A leucine near the end of a helix in YcgZ, a probable two-component-system connector protein from Escherichia coli, offers its nonpolar side chain to a 69-residue minibinder with three helices. Every structure and outcome described here reflects a prediction model's view of that interface rather than a laboratory result.

Target sequence: MHQNSVTLDSAGAITRYFAKANLHTQQETLGEIVTEILKDGRNLSRKSLCAKLLCRLEHATGEEEQKHYNALIGLLFE

Starting binder sequence: SNEDREAAAAEADLSDFSEDVLEEIHTPFLELEAKERRAGRGSRGIERRFRLQMRYIERVLRRKRAARA

Backbone model:
Amino acid sequence: MHQNSVTLDSAGAITRYFAKANLHTQQETLGEIVTEILKDGRNLSRKSLCAKLLCRLEHATGEEEQKHYNALIGLLFE
Amino acid sequence: SNEDREAAAAEADLSDFSEDVLEEIHTPFLELEAKERRAGRGSRGIERRFRLQMRYIERVLRRKRAARA
């Protein structure tokens, strides 16, 4: 049970508010790699999404870009 | 049928994700659908494989939500 306890609901709401301020950038990247996978004729899976993100991480040149892809990889394993 | 096998395989892959992660993966599809609707193309502007993938995500989410109850 992730963040659904009564005590955690208020803290969870605050946390989601701050995470939501970043959501559309992550959603843009997810949209890009989802599109690539489907156009390749593959199914969406932890494996296929992670492979695309690792490829992008390998070519990332800045700290912020690396943090972005690492965060998305971590998301896939929650 | 072949369609049933394809759906089962796609849904099995998606079932490995938690409900929260599936919601994150689902959101780009919802944005694509909204964008095509605003452009006046509706679902006709979305390729069949993308529409099917959306449906698979929604089915898995429904099952996970039902199992949580």

That leucine is the target's Leu38, and the binder's Phe29, Phe50 and Gln53 gather around it. Elsewhere, binder Pro28 rests against target Leu30 and Gly31, while Phe17, in a binder loop, reaches target Ser45, Arg46, Leu49 and Leu76.

The F17L, D20R, R49A variant is predicted to be a better binder than the starting design. In helix 2, Asp20 has no lasting partner, whereas Arg20 lies against target Leu75 and forms a salt bridge with Glu78. Leu17 keeps only target Arg46, and Ala49 in helix 3 gives up a hydrogen bond to the backbone of target Leu38. The new charge pair plausibly outweighs these losses, although no substitution is tested alone. This variant becomes the working design.

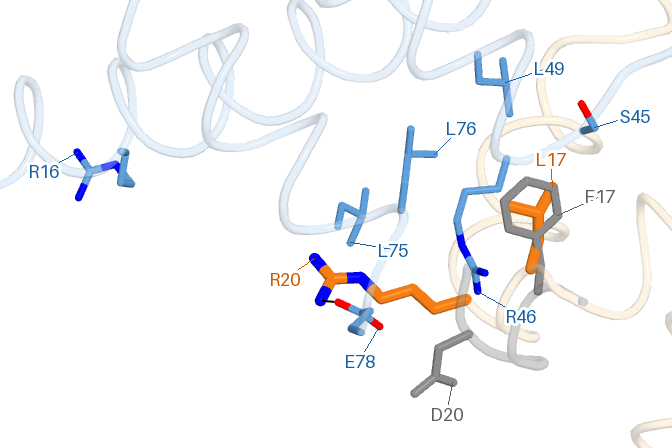
F17L and D20R near target Arg46, Leu75 and Glu78, with old side chains gray, new ones orange and target residues blue. Each close-up shows one of several predicted models, with close polar atoms joined by dashes; the text counts only contacts that most of the models share.

Against the working design, the combination of L17F, P28V and L32A likely wins on predicted binding. Phe17 recovers target Ser45, Leu49 and Leu76. In helix 2, Pro28 has lost steady contact, but Val28 meets target Gln27, Leu30 and Val34, and Ala32 touches Gly31 as the leucine did. Replacing proline also restores a backbone hydrogen bond donor, which may steady the helix. All three substitutions are carried forward.

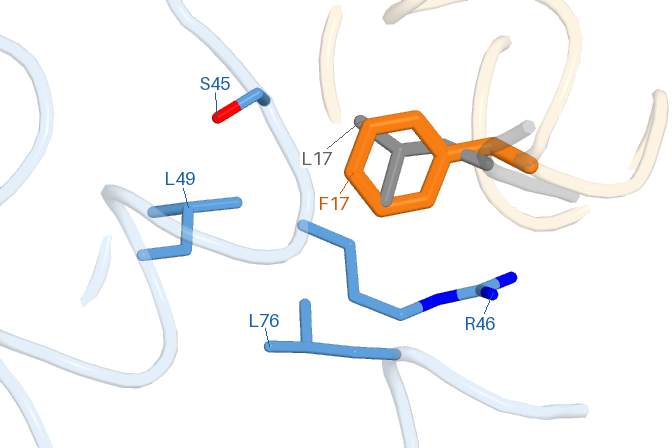
L17F beside target Ser45, Arg46, Leu49 and Leu76.

In this binder, adding I46Y, A49T and F50W does not appreciably alter modelled binding. All three helix 3 positions stay against target Leu38. The larger Trp50 also reaches target Val34, but binder Val28 loses that residue, so the extra bulk seems merely to redistribute the packing. The working design is unchanged.

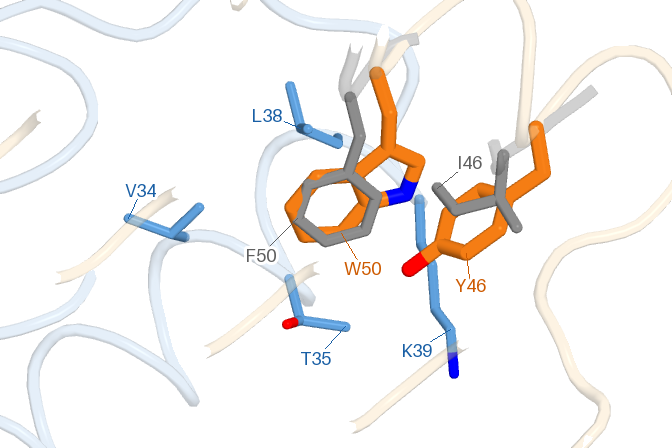
F50W and I46Y beside target Val34, Thr35, Leu38 and Lys39.

With F17S, E36L and R41D, predicted binding weakens greatly. The binder can no longer be placed reliably, so only the old contacts offer clues. Serine removes the ring that spans target Leu49 and Leu76, and leucine cannot reproduce the salt bridge from Glu36 in helix 2 to target Lys39. Either loss might outweigh any benefit of removing the binder loop's Arg41 from beside that like-charged lysine. The variant is discarded.

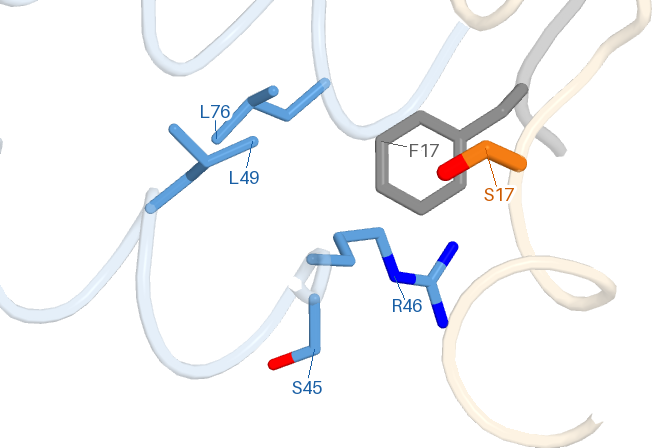
F17S with target Ser45, Arg46, Leu49 and Leu76.

The D13E, F17L, F29L variant is expected to bind the target better than the working design. Glu13 in helix 1 still touches target Ser45, Leu17 again keeps only target Arg46, and Leu29 in helix 2 retains target Val34 and Leu44 but releases Leu38. Contacts are lost rather than added, so they do not explain the gain. The variant does show that neither position 17 nor 29 needs a ring, and it becomes the working design.

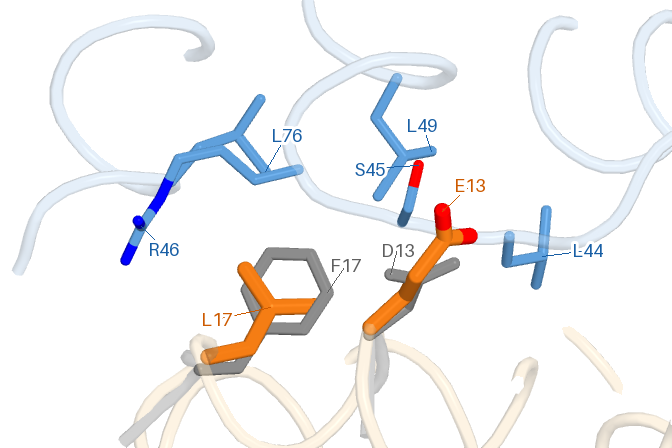
F17L and D13E near target Leu44, Ser45, Arg46, Leu49 and Leu76.

Against this working design, a variant with D4E, A7D and I46L likely ties on computed binding. Positions 4 and 7 in helix 1 make no persistent contact before or after. Leu46 covers target Leu38 and Lys39 just as its isomer isoleucine does, which suggests that the branching of this side chain matters little. None of the substitutions is kept.

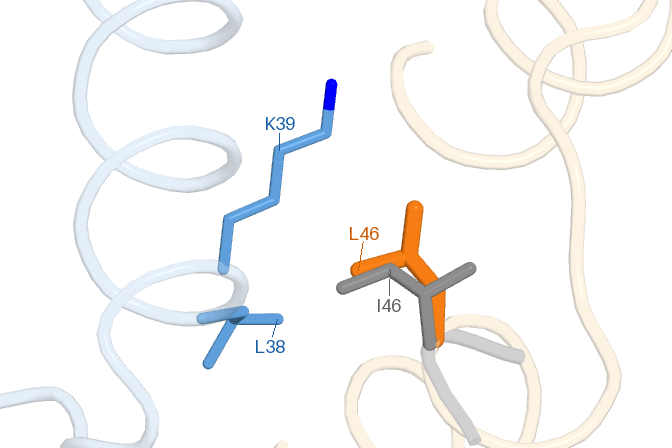
I46L beside target Leu38 and Lys39.

Combining K35R, I46L and A49R leaves predicted binding about the same. Arg35 in helix 2 gains a hydrogen bond to the backbone of target Gly31, Arg49 gains one to that of target Leu38, and Leu46 keeps the old partners. Such bonds compete with water, which may be why they bring no clear advantage. The working design stands.

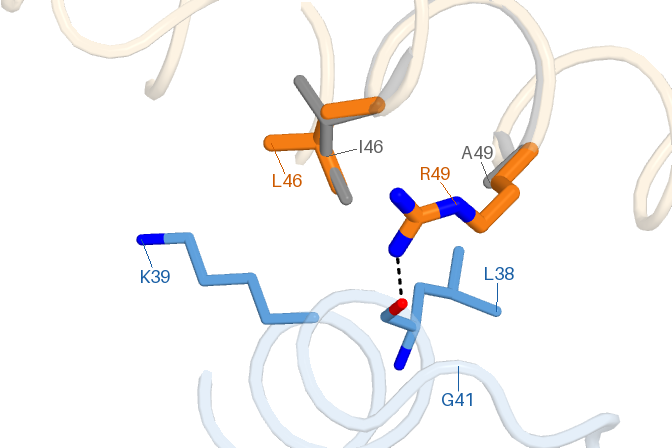
I46L and A49R near target Leu38, Lys39 and Gly41.

With A7D, V21T and I46L, modelled binding holds steady. Threonine resembles valine in shape, so Thr21 in helix 2 preserves the contact with target Leu75 while adding a hydrogen bond to its backbone. That bond may only repay the cost of taking a hydroxyl out of water. Binder Asp7 and Leu46 behave as before, and nothing is carried forward.

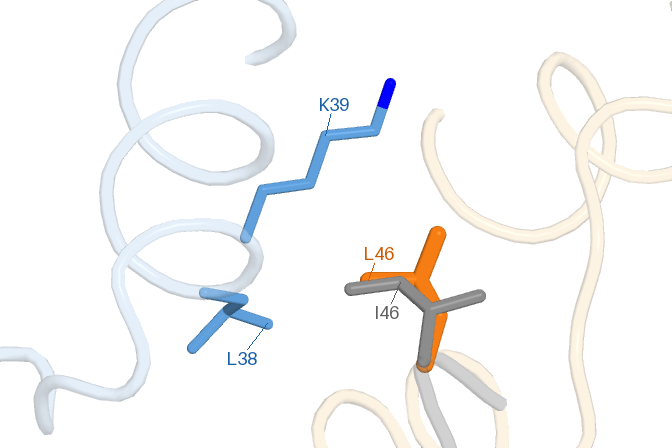
I46L next to the target's Leu38 and Lys39.

The D4E, D16P, E23R variant is predicted to be about as good a binder as the working design. Position 16, at the end of helix 1, hydrogen bonds to target Arg46 through its backbone, and proline, which still has a carbonyl, preserves the bond. Binder positions 4 and 23 remain without a regular partner. These substitutions are set aside.

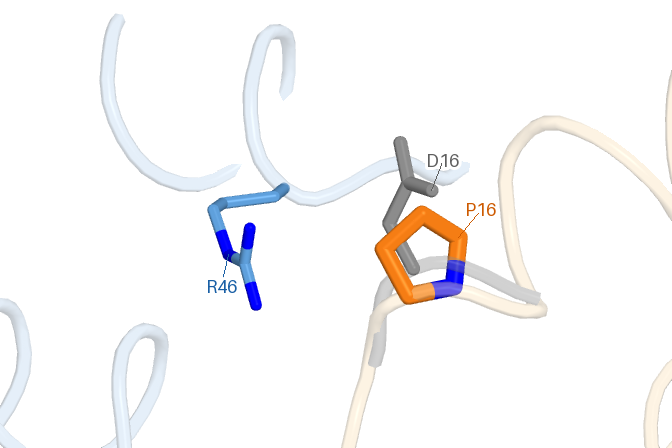
D16P beside target Arg46.

Against the working design, the set E13N, R20V and F50L likely loses on predicted binding. Asn13 still touches target Ser45, but the uncharged Val20 forfeits the salt bridge to target Glu78. Leu50 keeps target Leu38 without reaching Thr35, and binder Glu36 parts from target Thr35 and Lys39. Losing these charge pairs is a plausible cause, though the blame cannot be divided among the substitutions. The variant is dropped.

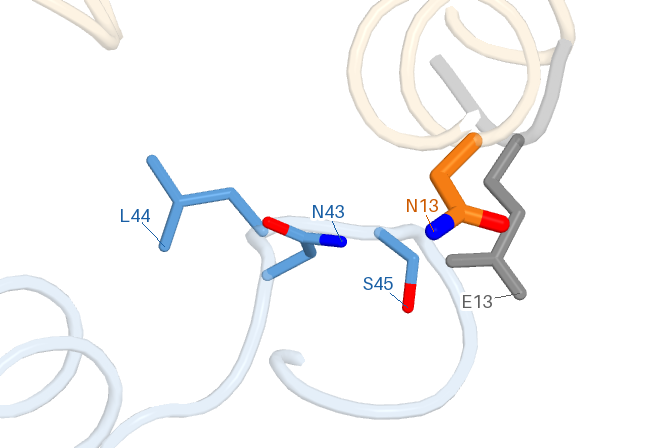
E13N near target Asn43, Leu44 and Ser45.

In this binder, E13D, V21Q and Q53R together have little effect on computed binding. Asp13 keeps target Ser45, and Gln21 hydrogen bonds to the backbone of target Leu75 and Leu76. In helix 3, Arg53 retains the glutamine's bond to target Asn43 but not the one to the Leu44 backbone, while binder Ile46 and Ala49 slip off target Leu38. Gains and losses appear to cancel, and the working design stays.

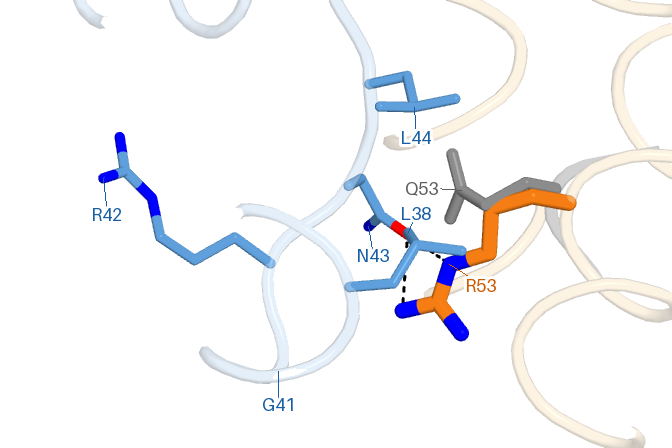
Q53R among target Leu38, Gly41, Arg42, Asn43 and Leu44.

With E24I, V28I and Q53N, expected binding holds steady. Ile24 in helix 2 cannot make the glutamate's hydrogen bond to target Gln27 and only grazes Leu30 and Leu75. Ile28 adds target Val34 to the valine's partners, and Asn53 reproduces the glutamine's hydrogen bonds with a shorter amide. Conserved chemistry at binder positions 28 and 53 may account for the tolerance. The variant is not adopted.

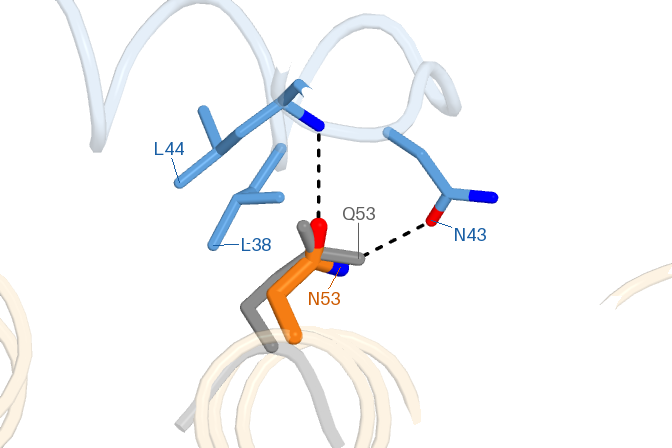
Q53N beside target Leu38, Asn43 and Leu44.

The E24S, V28N, F50L variant is modelled as a worse binder than the working design. Ser24 loses the hydrogen bond to target Gln27; Asn28 supplies one, but sets a polar amide against the target's nonpolar Leu30. Leu50 again falls short of target Thr35, and binder Glu36 again loses its salt bridge. Either region could be responsible, and the substitutions are rejected.

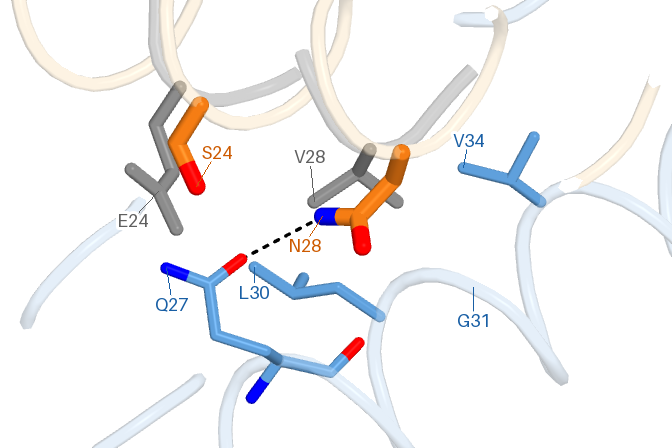
V28N and E24S near target Gln27, Leu30, Gly31 and Val34.

Against the working design, a variant with S1D, V21Q and E24I likely loses on computed binding. The binder's first residue stays clear of the target, Gln21 again bonds to the backbone of target Leu75 and Leu76, and Ile24 trades target Gln27 for Leu75. V21Q and E24I are each tolerated in other combinations, so together they may shift the binder. In keeping with this, binder Arg20 loses its salt bridge to target Glu78, and binder Asp16 its backbone bond to target Arg46. The working design is retained.

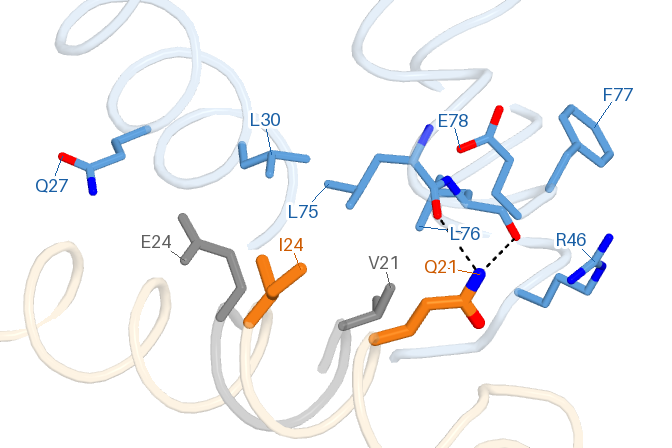
V21Q and E24I near target Gln27, Arg46, Leu75, Leu76 and Glu78.

In this binder, introducing V28D, E36D and I46E reduces predicted binding. Asp28 leaves target Gln27 and Leu30 for Gly31, and Glu46 keeps target Lys39 but loses Leu38. The shorter Asp36 preserves the salt bridge to target Lys39 without touching Thr35. Carboxylates are costly to shield from water and probably suit the two leucines poorly. This variant is also discarded.

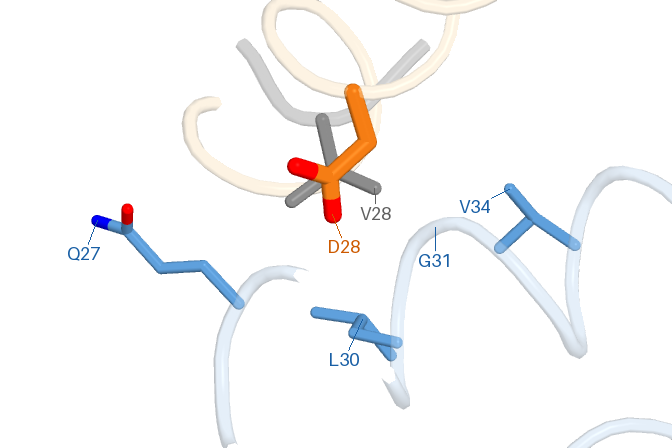
V28D near target Gln27, Leu30, Gly31 and Val34.

The best design overall is therefore the one reached with D13E, F17L and F29L, which also carries D20R, P28V, L32A and R49A. It is predicted to bind far better than the start, with a confidently modelled interface.

Final binder sequence: SNEDREAAAAEAELSDLSERVLEEIHTVLLEAEAKERRAGRGSRGIERAFRLQMRYIERVLRRKRAARA

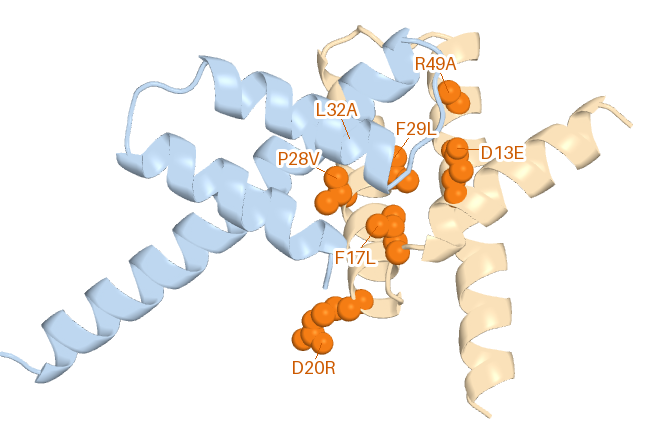
The whole final complex, with the target pale blue, the binder pale orange and side chains that differ from the start as orange spheres.

The predictions favor a nonpolar core. On the binder, that means valine or isoleucine at 28 facing target Leu30, leucine at 29 against target Val34 and Leu44, and a hydrophobic residue at 46 with an aromatic one at 50 around target Leu38. Binder position 17 accepts leucine or phenylalanine. Around this core, they favor binder Arg20 paired with target Glu78, binder Glu36 with target Lys39, and a side chain at binder position 53 that can hydrogen bond to target Asn43.

Because the substitutions come in groups, the cautions are inferences. The predictions disfavor variants with polar or acidic residues at binder position 28, serine at 17, glutamate at 46 or leucine at 50, and those that break either salt bridge. Extra bulk and extra hydrogen bonds to the target's backbone bring no evident gain in predicted binding.